# Reshaping a nanobody against a DUF6626 family protein

The surface this nanobody covers on its target, a DUF6626 family protein from Rhodobacterales, is mostly helical. It combines a strip of aromatic and aliphatic side chains with a neighboring loop and scattered arginines and glutamates.

Target sequence: MTLLQKTADKLIEHGLTENYRDFSRRYCKRTENYYYRQAYHNRDFSTGALLNCIVTIRRANSHYDRFATIFETEIDELGKLEMELSTELGSGPIDFRPAA

Starting nanobody sequence: QVQLQESGGGLVQPGGSLRLSCAASGSLSGYNFVGWYRQAPGKQREPVAISRRNLPPRYAEPVKGRFTISRDNAQNKVYLQMNSLKPEDTAVYYCWLLDQYYFGDSWGQGTQVTVSS

Folding the sequences together gives this model.
């Protein structure tokens, strides 16, 4: 399972995006067919789409502090997703992560 | 920018019911999160009920089983049915939505609900 598919499925499961077309537009900042095009070619995130998705998840999570009593599960899942995606970004062909 | 206008507030006896309505100036179909907050005198504004597209709504614990949120995307309206009202439900009720791209949120002007004998 690609990280693209895992991310889209988790966001849909928790109501953070409506469907794969919405995910492509809102999170990846691509055309609505981006997810299906990548899936058809057995491709994962492009670097640009991955970065856009991380930024969007981080922004969405910044509002969930107001929802903490209602959306604790979603806050936790977004944090886990952001961490996983950020790790993937740092593991690309050119590693730009700061030295630990 | 979508503008929100609440209506349906008023004075009601304990145990009574009210139905709040929120009219949006534009389409709600692109918004995943639309709902209701409330603010009692001297307290912080708090979430009451939040509608999610294609998932069950979420409710604050004090209102579970008594309040029901519904969304009519065709008419760009959000409703809050409030049953078995208690004096503790007395507050200004605000319609709310979270921006499609999570840059911020939008609020209505509020409608007063007063539950008193």
């Amino acid at each position: 399972m690609t990280l693209l598919q895992k991310t889209a499925d988790k966001l849909i499961e928790h109501g953070l995006t409506e469907n794969y077309r919405d995910f492509s537009r809102r999170y990846c900042k691509r055309t609505e067919n981006y997810y299906y095009r990548q899936a058809y070619h057995n491709r994962d995130f492009s670097t640009g789409a991955l970065l856009n998705c991380i930024v969007t998840i981080r922004r969405a999570n910044s509002h969930y502090d107001r929802f903490a009593t209602i959306f604790e599960t979603e806050i936790d899942e977004l944090g886990k997703l952001e961490m996983e995606l950020s790790t993937e970004l740092g593991s690309g062909p050119i590693d730009f992560r700061p030295a630990a | 920018q979508v503008q929100l206008q609440e209506s349906g507030g008023g004075l009601v006896q304990p145990g009574g019911s009210l139905r709040l309505s929120c009219a949006a100036s534009g389409s709600l179909s692109g918004y995943n999160f639309v709902g209701w907050y409330r603010q009692a005198p001297g307290k912080q504004r708090e979430p009451v009920a939040i509608s999610r597209r294609n998932l069950p709504p979420r409710y604050a614990e004090p209102v579970k089983g008594r309040f029901t949120i519904s969304r009519d995307n065709a008419q760009n309206k959000v409703y809050l049915q409030m049953n078995s009202l208690k004096p503790e439900d007395t507050a200004v009720y605000y319609c709310w939505l979270l921006d499609q791209y999570y840059f911020g949120d939008s609020w209505g002007q509020g409608t007063q609900v007063t539950v008193s004998s």

All structures here are modeled, so read every effect on binding as a prediction, not a measurement. Residues are numbered sequentially along each chain, without an antibody numbering scheme. Each candidate is built from and compared with the parent, the best design so far. Residues belong to the nanobody unless identified as the target's.

## 1. Positions 50 and 105

With leucine in place of Ile50 and valine in place of Asp105, predicted affinity falls. In the parent, Ile50 in CDR2 rests on target Phe67 and Phe71, while Asp105 in CDR3 forms a salt bridge with target Arg66. Valine cannot pair with that charge, but the candidate has no reliable pose to confirm a cause.

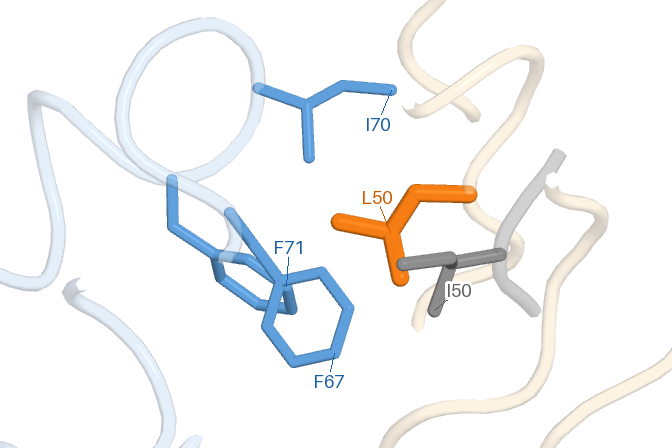
Leucine in place of Ile50 near target Phe67, Ile70 and Phe71, with the old side chain gray, the new orange and target residues blue. In every panel, a dashed line is a polar contact in that particular model; the text goes by what most predictions agree on, which may be fewer bonds.

## 2. Positions 30, 50, 55 and 102

Arginine in place of Gly30, methionine in place of Ile50, tyrosine in place of Leu55 and tryptophan in place of Tyr102 are together computed to be unfavorable. The parent's Gly30 backbone hydrogen-bonds to target Arg26, and Tyr102 nestles among target Tyr27, Thr56, Arg59 and Ala60. Added bulk might crowd these sites, though the pose is too uncertain to tell.

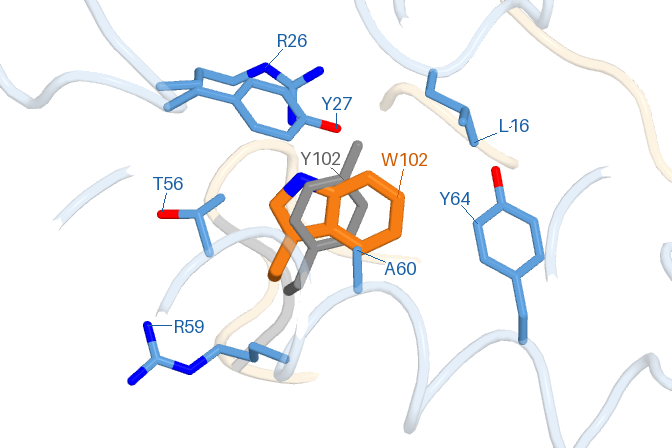
Tryptophan in place of Tyr102, near target Tyr27, Thr56, Arg59 and Ala60.

## 3. Positions 58 and 102

The candidate with leucine in place of Arg58 and serine in place of Tyr102 scores below the parent. Leucine cannot reproduce Arg58's salt bridge to target Glu74, and serine lacks the ring that lies against target Arg59 and Ala60. Either loss could matter; no dependable pose emerges.

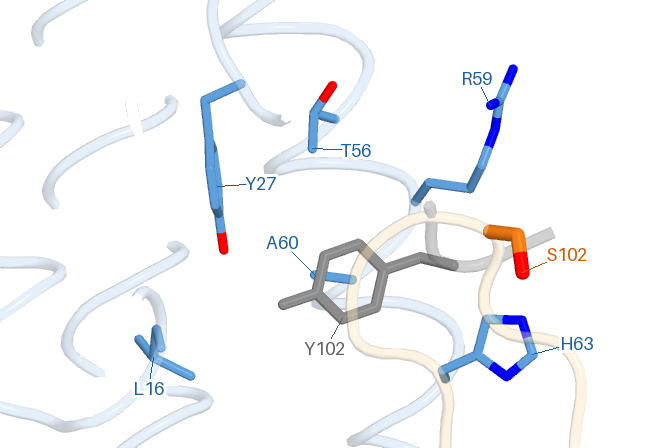
Serine in place of Tyr102, near target Tyr27, Thr56, Arg59 and Ala60.

## 4. Positions 32 and 53

Leucine in place of Asn32, with lysine in place of Arg53, is predicted to strengthen binding greatly. Asn32 in CDR1 only grazes the target's loop, whereas leucine settles against target Leu16, Thr17, Glu18 and Arg26. Lysine keeps the salt bridge to target Glu18. The new nonpolar packing is the likelier explanation, although the replacements are not tested separately. This candidate becomes the parent.

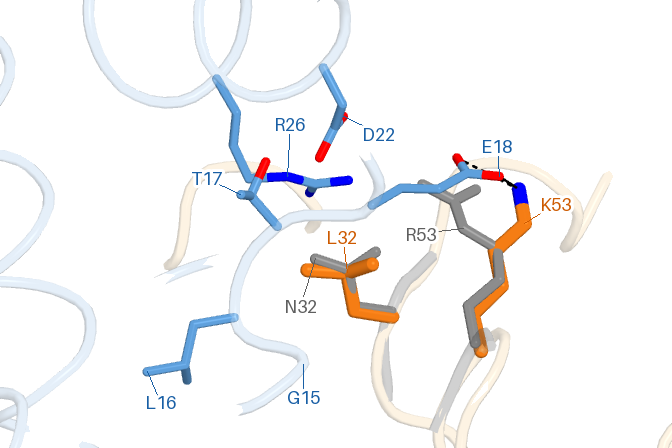
Leucine in place of Asn32 and lysine in place of Arg53, near target Leu16, Thr17, Glu18 and Arg26.

## 5. Positions 96, 101, 102 and 105

A candidate carrying phenylalanine in place of Trp96, asparagine in place of Tyr101, methionine in place of Tyr102 and histidine in place of Asp105 is predicted to bind more weakly. The tyrosines' packing and hydrogen bonds around target Arg26 and Arg59 give way to glancing contacts, plausibly leaving that patch underfilled. Position 96 shifts from target Phe67 to Phe71, and neither residue at 105 makes steady contact.

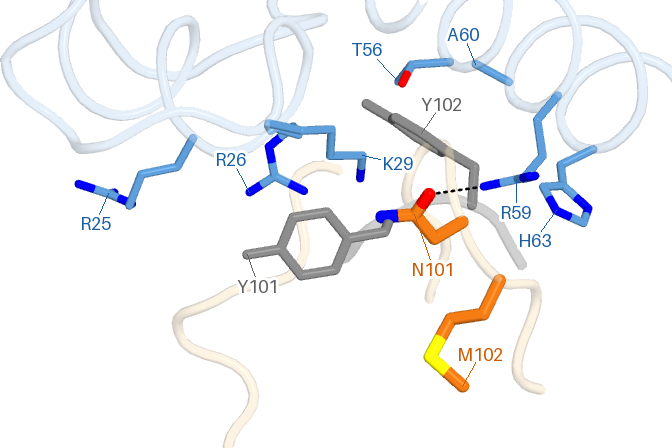
Methionine in place of Tyr102 and asparagine in place of Tyr101, near target Arg26, Arg59 and His63.

## 6. Positions 98, 103, 104 and 105

Predicted affinity rises with proline in place of Leu98, lysine in place of Phe103, glutamate in place of Gly104 and threonine in place of Asp105. Proline keeps the contact with target His63 and may stiffen CDR3. Threonine reaches target Phe67, Trp96 adds target Phe71, and Tyr102 gains packing on target His63 and Tyr64. These gains may outweigh losses that include Phe103's contact with target Arg59; Lys103 and Glu104 only skim the surface. All four replacements carry forward.

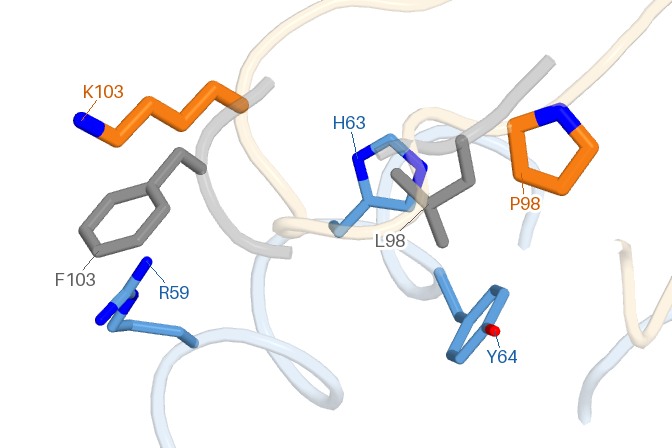
Proline in place of Leu98 and lysine in place of Phe103, near target Arg59, His63 and Tyr64.

## 7. Positions 32 and 99

Tyrosine in place of Leu32 and leucine in place of Asp99 are computed to be strongly unfavorable. In the parent, Leu32 fits against the target's loop and the Asp99 backbone hydrogen-bonds to target His63. Tyrosine may be too large for the loop site, but without a trustworthy pose this remains a guess.

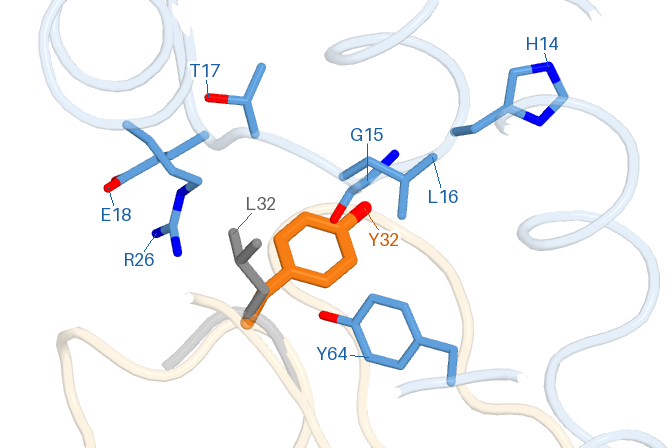
Tyrosine in place of Leu32, overlaid on the parent's pose near target Leu16, Thr17, Glu18 and Arg26.

## 8. Positions 33 and 101

With asparagine in place of Phe33 and aspartate in place of Tyr101, predicted affinity falls sharply. Phe33 lies against target Leu16, Tyr64 and Phe71. Asparagine retains Phe71 and hydrogen-bonds to Tyr64 but loses Leu16, while Asp101 gains a salt bridge to target Lys29. Leu55 and Thr105 also lose their packing. The new polar bonds apparently cannot repay the lost hydrophobic contact.

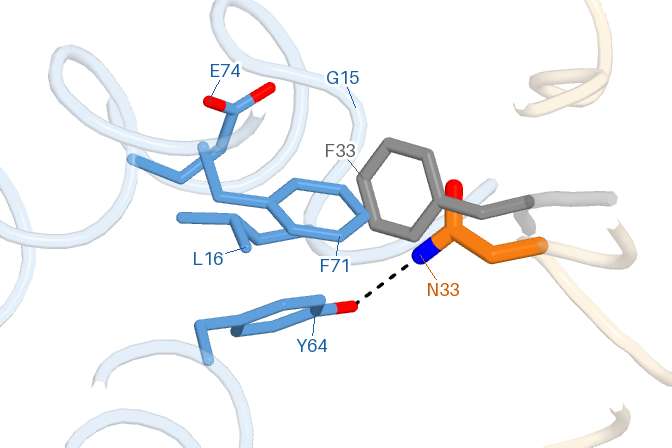
Asparagine in place of Phe33, near target Leu16, Tyr64 and Phe71.

## 9. Positions 50 and 99

Leucine in place of Ile50, now with glutamate in place of Asp99, leaves predicted affinity essentially unchanged. Leucine covers target Ile70 and Phe71 just as isoleucine does, suggesting that either shape suits this oily spot. Glu99 loses the backbone hydrogen bond to target His63 without evident cost. The parent stays.

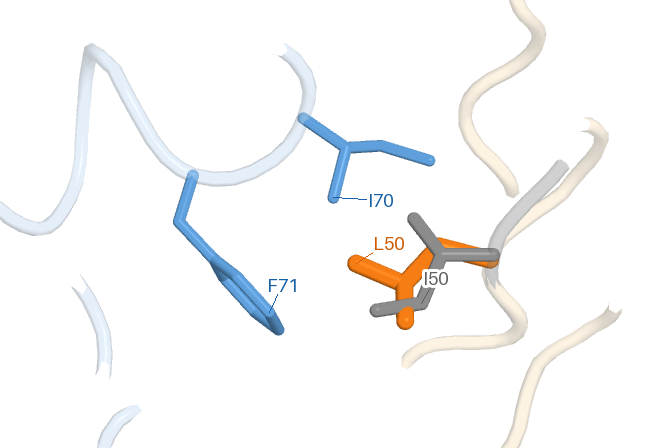
Leucine in place of Ile50, near target Ile70 and Phe71.

## 10. Positions 32 and 55

Threonine in place of Leu32 and glycine in place of Leu55 yield a candidate that scores far below the parent. Threonine hydrogen-bonds to the backbone of target Gly15 but gives up leucine's broad packing, and glycine has no side chain to meet target His14. Phe33 and Lys53 lose packing on the loop too. Despite gains elsewhere, the hold on this region seems to loosen.

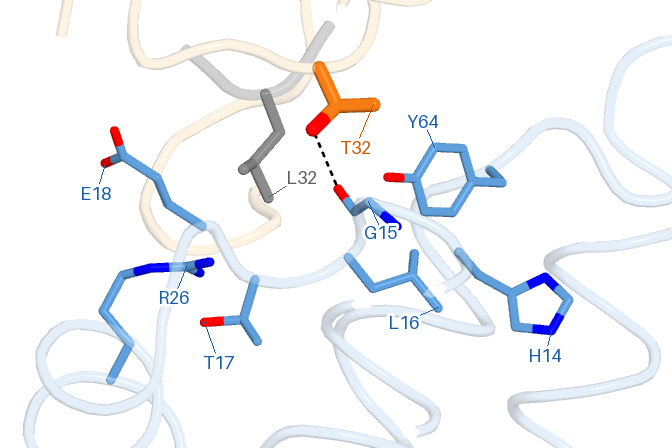
Threonine in place of Leu32, near target Gly15, Leu16, Thr17 and Glu18.

## 11. Positions 55, 96, 102 and 103

With isoleucine in place of Leu55, phenylalanine in place of Trp96, serine in place of Tyr102 and phenylalanine in place of Lys103, the candidate is predicted to bind much more tightly. Serine vacates Tyr102's site, and Phe103 takes over target Arg59, Ala60 and His63, adding backbone hydrogen bonds to target His63 and Arg66. Ile55 keeps target His14; Phe96 keeps target Phe67 but loses Phe71, which Pro98 now reaches.

The handover between rings may explain the gain. Candidate 3 also has Ser102 and Phe103, however, so the surrounding residues evidently matter. This is the new parent.

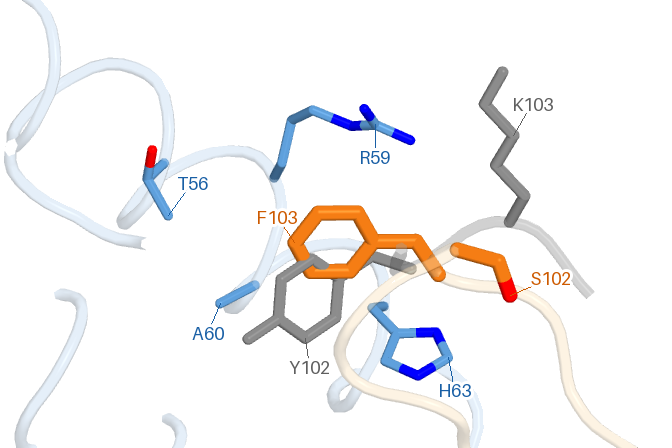
Serine in place of Tyr102 and phenylalanine in place of Lys103, with the old binder overlaid on the new pose near target Arg59, Ala60 and His63.

## 12. Positions 32 and 105

Alanine in place of Leu32, with serine in place of Thr105, is predicted to weaken binding substantially. Serine still touches target Phe67, but alanine no longer reaches target Leu16, Thr17 or Glu18, and Lys53 loses its packing on Glu18. The shortened side chain at 32 is the likelier cause.

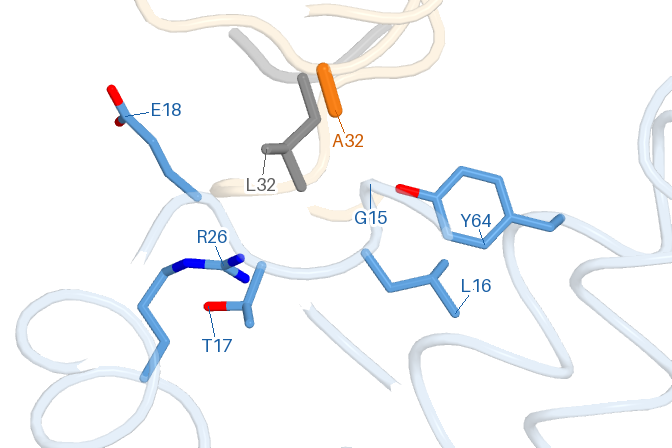
Alanine in place of Leu32, near target Gly15, Leu16, Thr17 and Glu18.

## 13. Positions 32 and 103

Predicted affinity falls steeply with isoleucine in place of Leu32 and arginine in place of Phe103. Isoleucine branches closer to the backbone than leucine, and arginine would bring positive charge to where the ring meets target Arg59. Both are plausible liabilities, but the model cannot place this candidate with confidence.

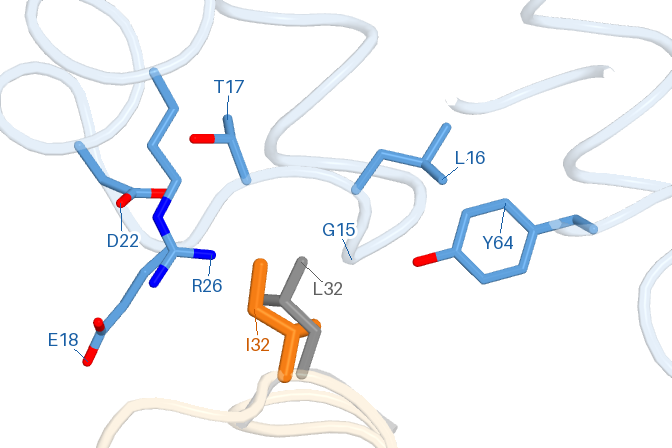
Isoleucine in place of Leu32, near target Leu16, Thr17 and Glu18.

## 14. Positions 55, 96, 104 and 105

Glycine in place of Ile55, tryptophan in place of Phe96, glycine in place of Glu104 and aspartate in place of Thr105 together score far below the parent. The glycines may add flexibility, one removes the side chain touching target His14, and aspartate would put a charge beside target Phe67. The pose is unreliable, leaving the cause open.

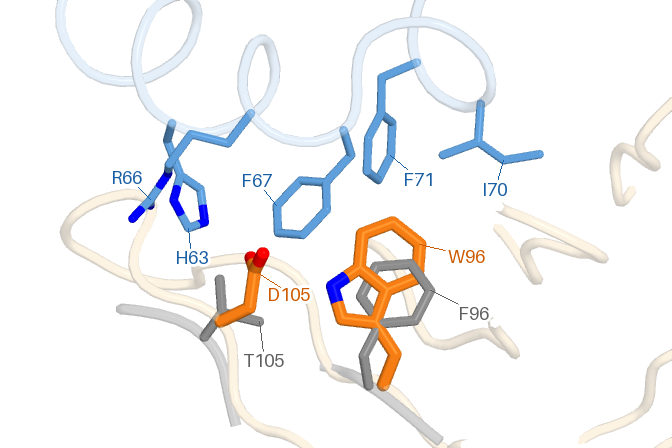
Aspartate in place of Thr105 and tryptophan in place of Phe96, overlaid on the parent's pose near target Arg66, Phe67 and Phe71.

## 15. Positions 59 and 103

Tryptophan in place of Tyr59 and proline in place of Phe103 are computed to be highly unfavorable. The nanobody's position 59 contributes little contact either way. Proline touches target Arg66 but abandons the ring's site on target Arg59, Ala60 and His63, and the backbone hydrogen bonds at 103 disappear. That probably accounts for much of the drop.

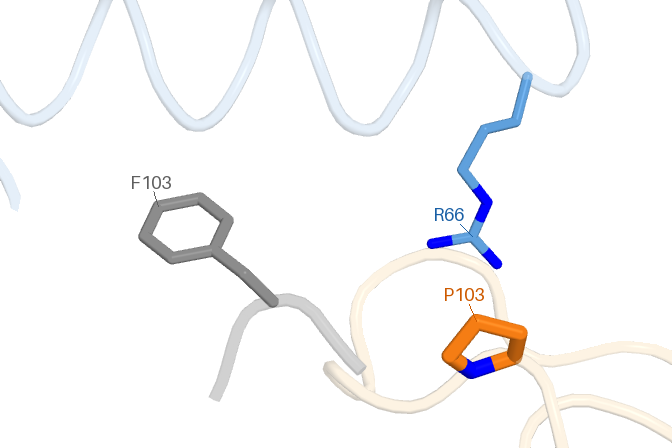
Proline in place of Phe103 near target Arg66, with the old binder overlaid on the new pose.

## 16. Positions 58 and 103

The candidate with asparagine in place of Arg58 and tryptophan in place of Phe103 scores about level with the parent. Tryptophan covers target Arg59, Ala60 and His63, suggesting room for a larger ring. Asparagine keeps the hydrogen bond to the backbone of target Ile70 but loses the salt bridge to target Glu74. Either both replacements are tolerated or their effects cancel. Neither is kept.

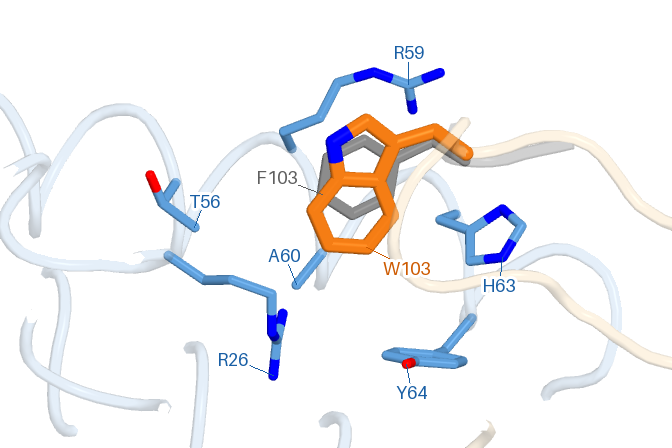
Tryptophan in place of Phe103, near target Arg59, Ala60 and His63.

## 17. Positions 98 and 103

With asparagine in place of Pro98 and leucine in place of Phe103, the candidate is predicted to bind far more weakly. Proline's packing on target His63, Tyr64, Phe67 and Phe71 gives way to hydrogen bonds with His63 and Tyr64. Leucine misses target Ala60, and both Phe96 and Trp107 lose target Phe67. Again, polar bonds appear to be a poor exchange for nonpolar coverage.

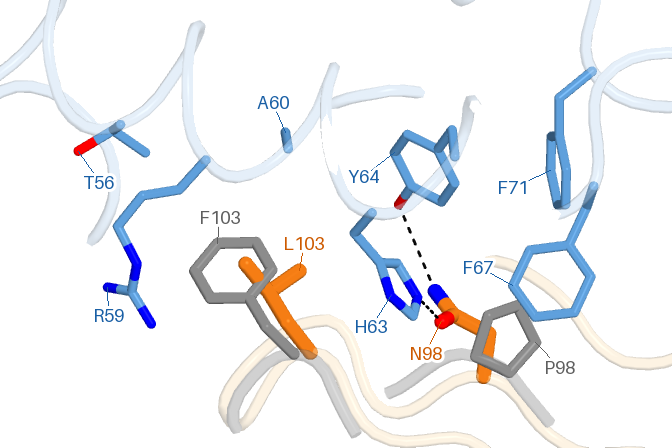
Leucine in place of Phe103 and asparagine in place of Pro98, near target Ala60, His63, Tyr64 and Phe67.

## 18. Positions 55 and 96

Leucine in place of Ile55 and tryptophan in place of Phe96, both starting residues, are predicted to strengthen binding. Leu55 only brushes target His14, which isoleucine rests against, but Trp96 spans target Phe67 and Phe71, where phenylalanine covers only Phe67. The broader ring may drive the gain, even as Pro98 loses target Phe67 and Phe33 loses target Leu16. Both replacements are kept.

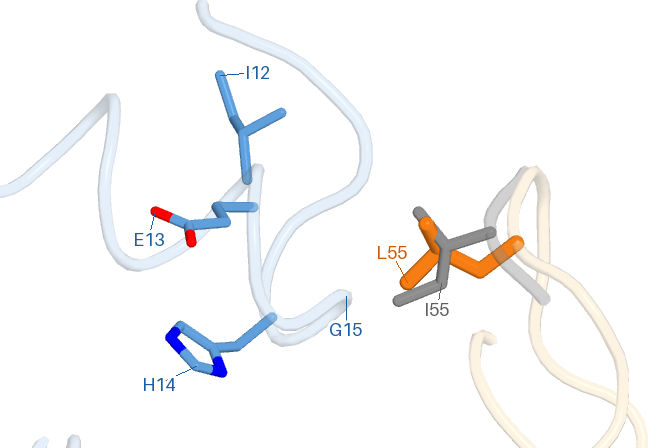
Leucine in place of Ile55, near target Glu13, His14 and Gly15.

## What this target wants from a binder

Candidate 18 is the best design overall. It has a confidently modeled interface and is predicted to bind much more tightly than the starting nanobody, from which it differs by Leu32, Lys53, Pro98, Ser102, Glu104 and Thr105.

Final sequence: QVQLQESGGGLVQPGGSLRLSCAASGSLSGYLFVGWYRQAPGKQREPVAISRKNLPPRYAEPVKGRFTISRDNAQNKVYLQMNSLKPEDTAVYYCWLPDQYSFETSWGQGTQVTVSS

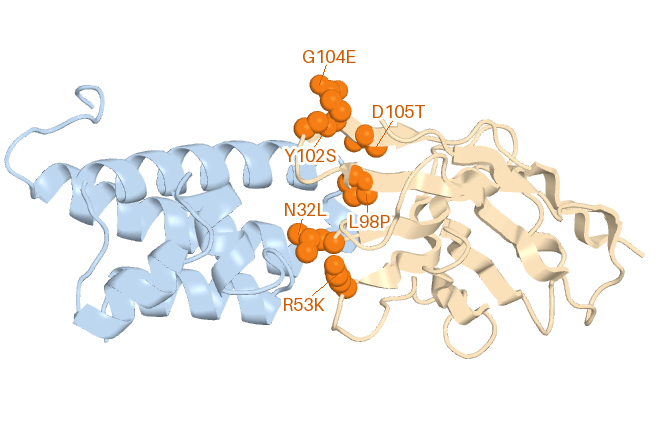
The final complex, with the target pale blue, the nanobody pale orange and side chains that differ from the start as orange spheres.

The predictions favor broad nonpolar coverage of target Tyr64, Phe67, Ile70 and Phe71, supplied by Phe33, isoleucine or leucine at 50, Trp96 and Pro98. They favor leucine at 32, against the target loop from Leu16 to Glu18; every alternative tried belongs to a lower-scoring design, though always alongside another replacement. The site at target Arg59, Ala60 and His63 appears to want an aromatic ring, best supplied here by phenylalanine or tryptophan at 103 beside a small residue at 102.

Around these anchors, the best design pairs Lys53 with target Glu18, and Arg52 and Arg58 with target Glu74, although the Arg58 bridge may be dispensable. The predictions argue against shrinking Leu32, removing the ring at 103 once Tyr102 is gone, putting glycine at 55, or trading the packing at 33 and 98 for polar bonds.